Side-chain swaps in a minibinder against a Pseudomonas I78 family protein

The target is a peptidase inhibitor I78 family protein from Pseudomonas.

Target sequence: MSIDLQQHLDTAKQYVGQQYSEELRAELANKTGLAVRPRGIGYIMTRDYNPARINLLVENEIITHVTMGN

Starting binder: SISPFLEAAVDFVLNLYQDLGSERGVKAALRAQLGARTPDEARRVIRRTLPDSGLSDEYVDVMAEAAVRPEARRFFRRVVSGSMRRAIREAMDQ

All structures and binding effects described here are computed predictions, not measurements.

(1) All told, the M92→F variant is predicted to bind much more strongly than the starting binder. In binder helix 6, methionine lies against target L57 and H65. Phenylalanine keeps both, reaches target R39 and T67, and hydrogen-bonds to H65 through its backbone. The wider contact may help in this setting, though it does not establish a need for a ring. This candidate becomes the current lead.

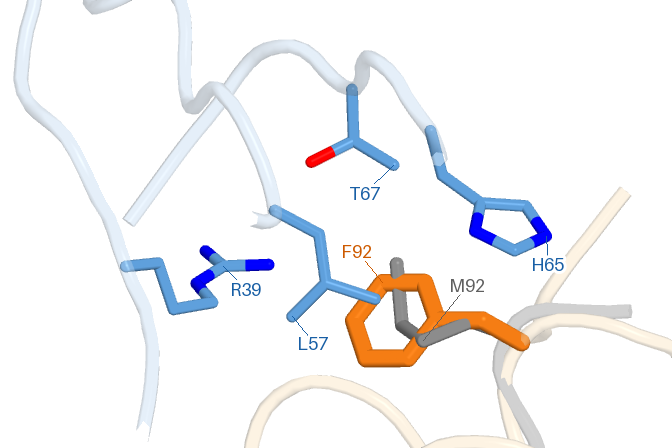
M92→F with target R39, L57, H65 and T67, showing the old side chain in gray, the new in orange and target residues in blue. The close-ups each come from a single predicted structure, whose polar contacts are dashed; only those that persist from model to model count as bonds in the text.

(2) Once V10→I is made in helix 1, the binder is expected to grip far more loosely than the current lead. Valine has no lasting target contact, and isoleucine only grazes target R39. Binder E7 stops packing against R39, and hydrogen bonds to target R37 and R47 disappear, suggesting that the extra bulk disturbs the fit.

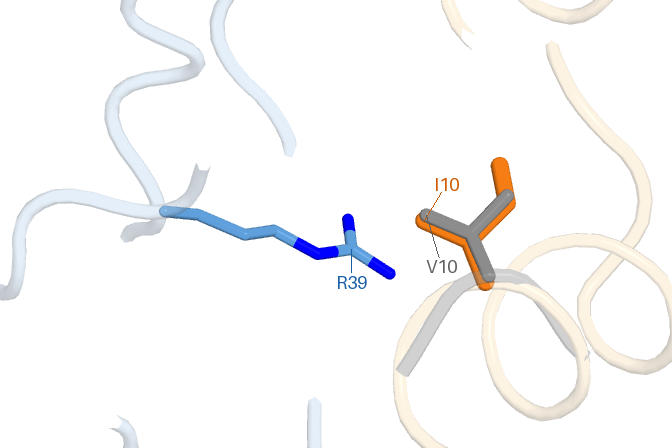
V10→I beside target R39.

(3) With N15→P in helix 1, predicted binding goes down. Asparagine hydrogen-bonds to target R47, whereas proline merely brushes it, and the backbone bond between binder S56 and R47 also goes. Proline has no polar side chain and tends to distort helices, and either property could contribute.

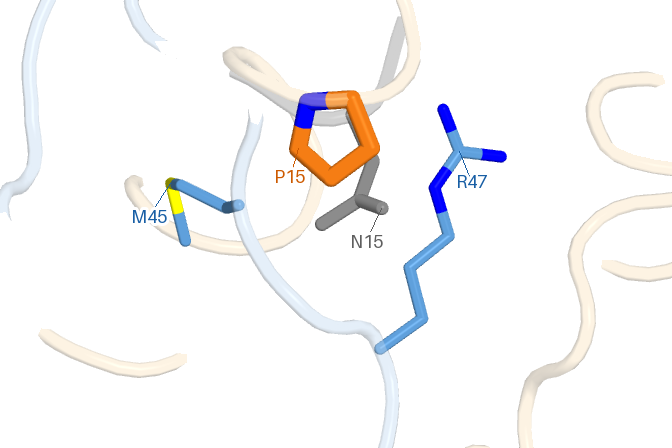
N15→P near target M45 and R47.

(4) E7→N in helix 1 is predicted to enhance affinity over the current lead. Glutamate forms a salt bridge with target R39 and a hydrogen bond with target T67. Asparagine gives up the charge but hydrogen-bonds to both residues and to the backbone of target G69. Its shorter amide, both donor and acceptor, appears better matched to these groups. The swap joins F92 in the current lead.

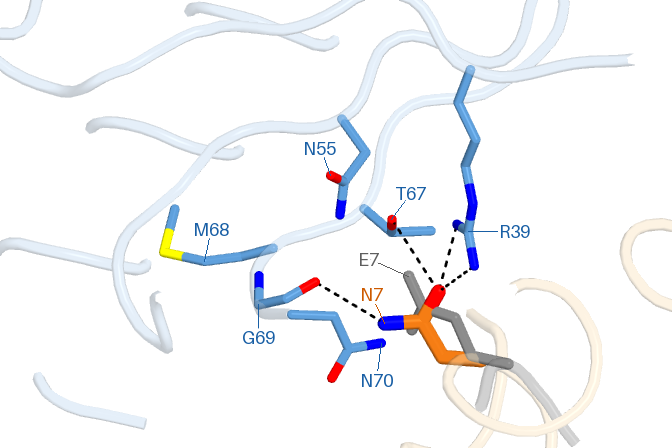
E7→N among target R39, N55, T67, M68, G69 and N70.

(5) The Q18→L variant binds much more weakly in the model. From helix 1, glutamine rests against target I44 and M45 and hydrogen-bonds to the M45 backbone. Leucine holds no stable contact, the binder shifts position, and binder N7 loses its bonds to target T67 and G69. The amide probably helps fix the binder's placement.

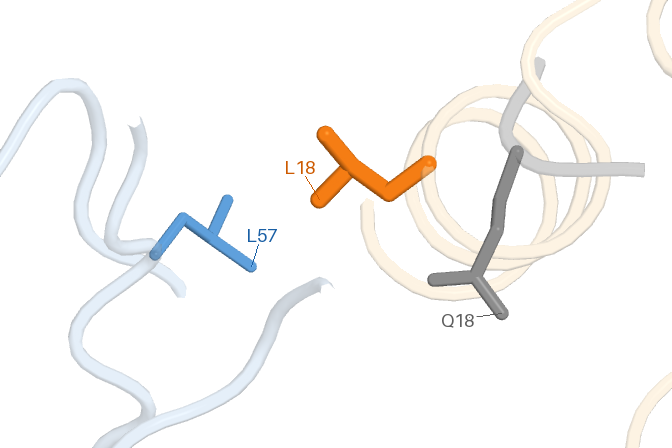
Q18→L with target L57, the old binder overlaid on the new pose.

(6) With the loop swap S53→D in place, the binder is expected to hold the target more loosely than the current lead does. The serine backbone hydrogen-bonds to target R47, while aspartate finds no regular partner despite its complementary charge. The swap may alter how the loop presents its backbone.

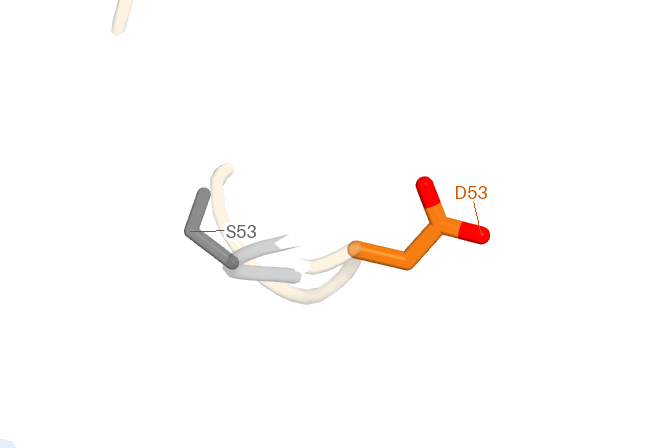
S53→D, the old binder overlaid on the new pose, with no target residue near enough to draw.

(7) Computed binding falls with G54→D in the same loop. Both residues only skim target R47, so the acid gains no salt bridge. Binder S53 and S56 lose their backbone bonds to R47, perhaps because glycine permits a loop shape that larger residues disfavor.

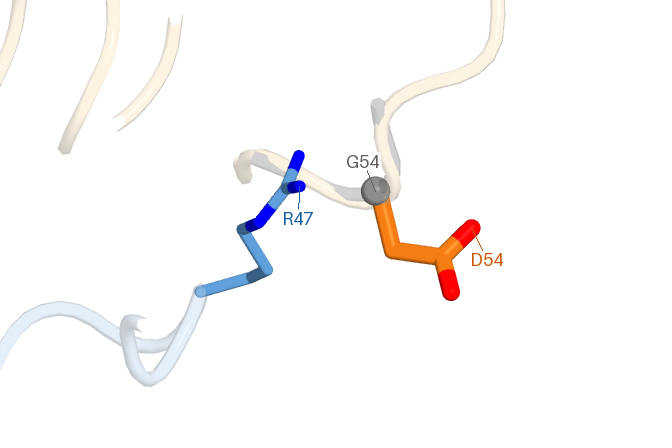
G54→D beside target R47.

(8) Together, L14→E in helix 1 and S56→A in the loop are predicted to reduce affinity. Leucine covers target G40, I41 and M45. Glutamate keeps M45, forms a salt bridge with target R39 and bonds to the G40 backbone, but leaves I41. Alanine retains the backbone bond to target R47 and adds contact with target D48. Lost nonpolar packing may outweigh these gains, although neither swap is tested alone.

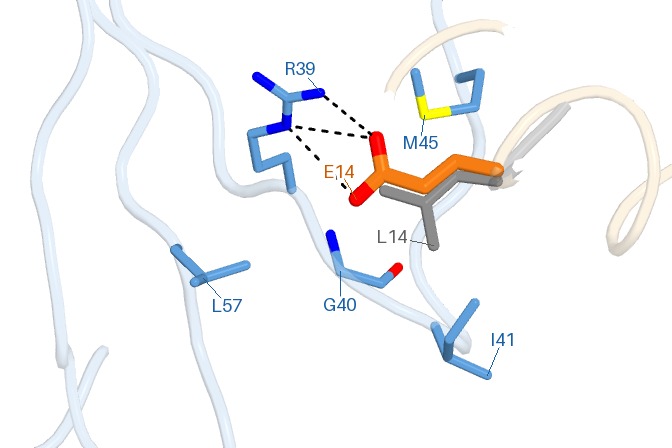
L14→E among target R39, G40, I41, M45 and L57.

(9) Overall, the L14→I candidate is modelled to bind far more weakly. Isoleucine still meets target G40 and M45 but misses I41, and binder N7 loses its bonds to target T67 and G69. Since both side chains are nonpolar and equal in size, leucine's shape seems to matter.

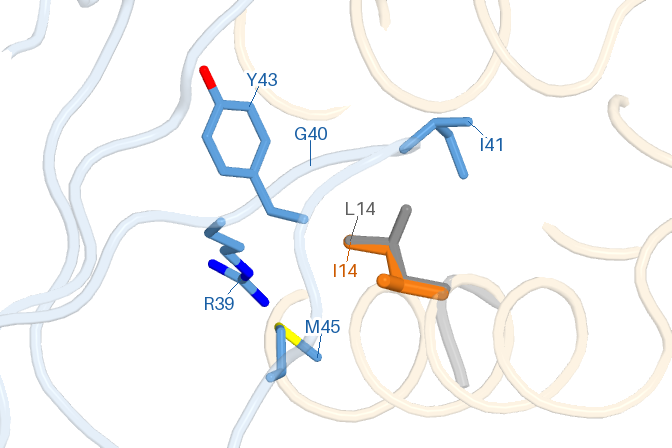
L14→I among target R39, G40, I41, Y43 and M45.

(10) Once G54→F is made, the predicted grip is looser than the current lead's. The ring settles against target R47, which glycine hardly reaches, and binder D52 gains a salt bridge to that arginine. As with aspartate here, however, binder S53 loses its backbone bond to R47, again suggesting that loop geometry counts for more than added contact.

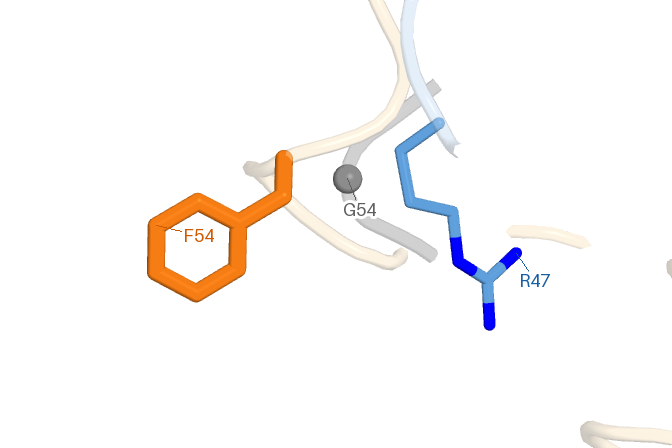
G54→F beside target R47.

(11) With V62→Q in helix 4, modelled binding drops sharply. Glutamine preserves valine's contact with target Y49 and adds a hydrogen bond to target N70, but binder N7 no longer bonds to target T67 or G69. Accommodating the longer, polar side chain may disrupt that network.

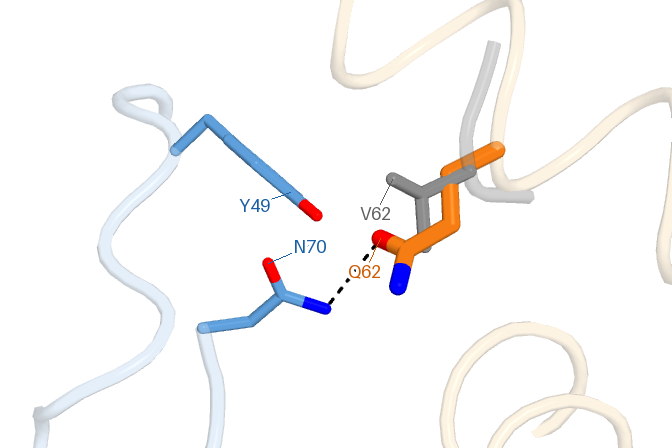
V62→Q near target Y49 and N70.

(12) Q18→V combined with G54→D is predicted to lower affinity relative to the current lead. Valine gives up glutamine's packing and its bond to the target M45 backbone, leaving only glancing contacts. Aspartate now forms a salt bridge with target R47, while binder S53 loses its bond there. G54→D is unfavorable alone, so valine's share of the loss is uncertain.

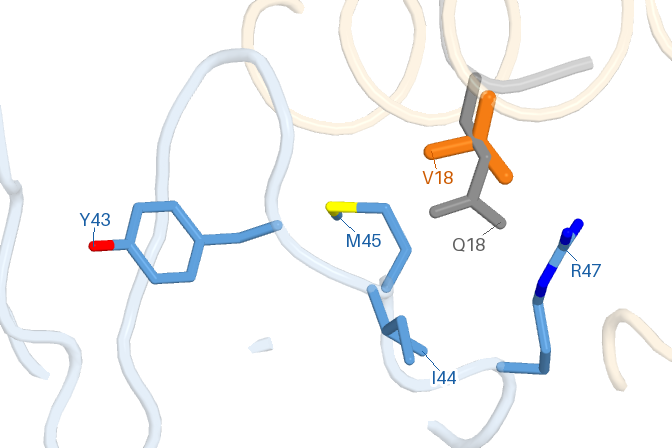
Q18→V near target Y43, I44, M45 and R47.

(13) On balance, the R85→H variant is computed to bind much more weakly. Histidine in helix 6 maintains arginine's contact with target I41 and adds packing and a hydrogen bond with target E59. These local changes do not explain the decline, though the loss of binder N7's bonds to target T67 and G69 may contribute.

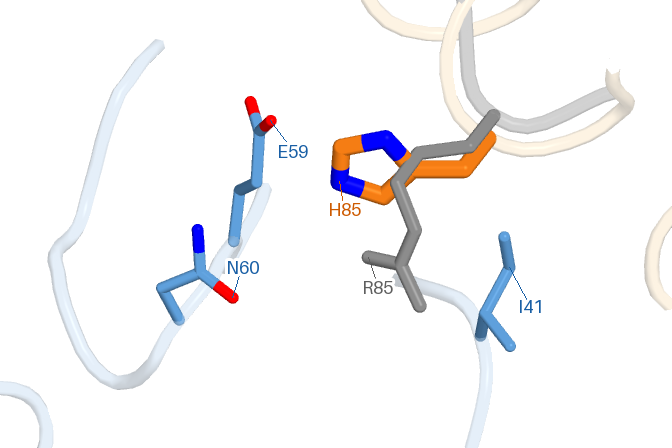
R85→H near target I41, E59 and N60.

(14) After the loop swap L55→Q, the binder is expected to grip less tightly than the current lead. Either side chain lies against target R47, but with glutamine, binder N15 engages R47 more closely, and both it and binder D11 lose contact with target M45. Leucine may help keep these helix 1 residues in place.

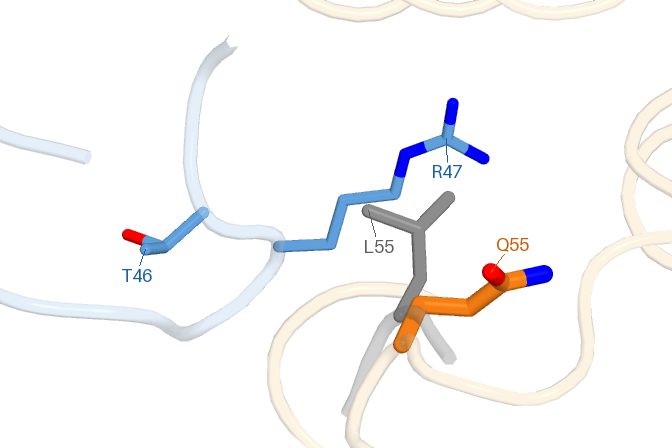
L55→Q beside target T46 and R47.

(15) Predicted binding falls steeply with L14→S. The small, polar serine retains target M45 but loses G40 and I41. Every replacement tried at this helix 1 position gives up I41, supporting the inference that leucine's reach across the nonpolar patch is important.

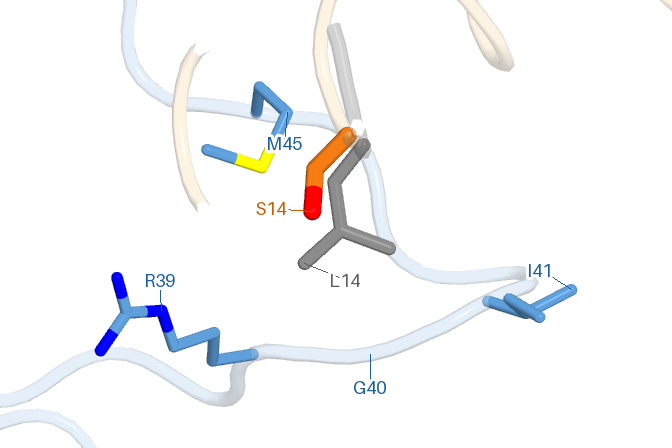
L14→S among target R39, G40, I41 and M45.

(16) F92→S in helix 6 is predicted to roughly preserve affinity. In the current lead, phenylalanine contacts target L57, H65 and T67, while serine meets only H65. The contacts do not explain this tolerance, especially given the earlier gain from phenylalanine. The current lead keeps F92.

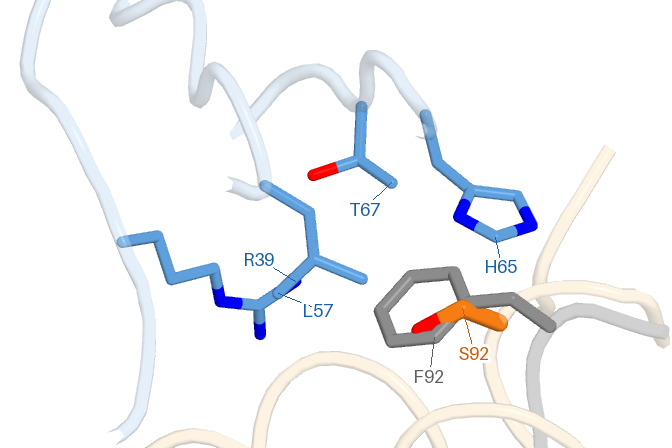
F92→S with target R39, L57, H65 and T67.

(17) All told, the N7→A variant binds far more weakly in the model. Alanine cannot make asparagine's side-chain hydrogen bonds to target R39, T67 and G69, and it only brushes target T67 and N70. Binder D11 also loses its salt bridge to target R37, consistent with N7 steadying this part of helix 1.

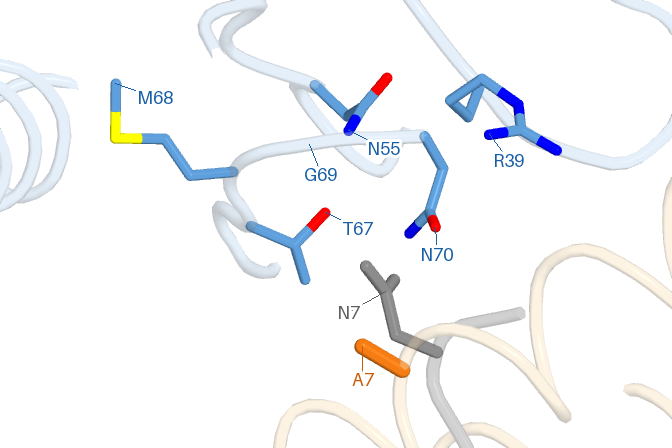
N7→A among target R39, N55, T67, M68, G69 and N70.

(18) Once R86→E and F92→M are made in helix 6, the binder is predicted to grip more tightly than the current lead. Methionine covers target L57, H65 and T67 as phenylalanine does. Position 86 has no sustained target contact before or after, but neighboring binder R85 gains a salt bridge with target E59. The charge reversal may help orient R85, although the two swaps' effects cannot be separated. Both are carried forward.

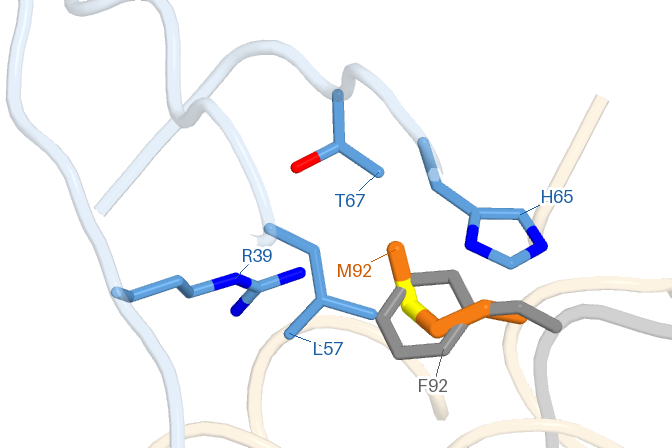
F92→M with target R39, L57, H65 and T67.

Candidate 18 is the best design overall, with a confidently modelled interface and much stronger predicted binding than the starting binder. Because position 92 returns to methionine, its net changes are E7→N and R86→E.

Final binder: SISPFLNAAVDFVLNLYQDLGSERGVKAALRAQLGARTPDEARRVIRRTLPDSGLSDEYVDVMAEAAVRPEARRFFRRVVSGSMREAIREAMDQ

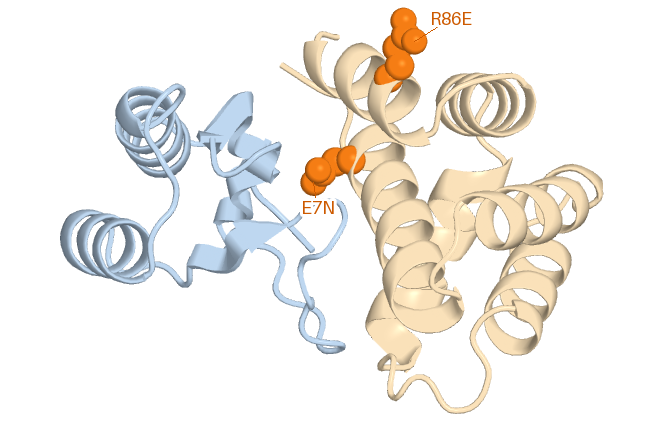
The final complex, with the target in pale blue, the binder in pale orange and the changed side chains, N7 and E86, as orange spheres.

Against this target, the predictions favor a helix 1 that combines well-placed polar groups with closely fitted nonpolar contact. Binder position 7 prefers a short amide that bonds to target R39, T67 and the nearby backbone, and the T67 bond is missing in many weaker candidates. Position 14 prefers leucine against target G40, I41 and M45, and position 18 a glutamine that reaches the M45 backbone. The acidic binder residue D11 pairs with target R37 and R39, and binder D19 with target R47, although neither is varied.

In the binder's loop, the predictions favor S53, a flexible G54 and a nonpolar L55, with backbone hydrogen bonds to target R47. Helix 4 does better with a compact valine than with glutamine at position 62, against target Y49. In helix 6, the best model pairs binder R85 and R89 with target E59 and carries an acid at position 86, while position 92 appears tolerant in designs containing N7.

The predictions disfavor proline at binder position 15, extra bulk at 10 or 54, aspartate at 53 and histidine at 85. They also weigh against adding a salt bridge or hydrogen bond at the expense of the surrounding contacts, since several candidates gain one and still lose predicted affinity.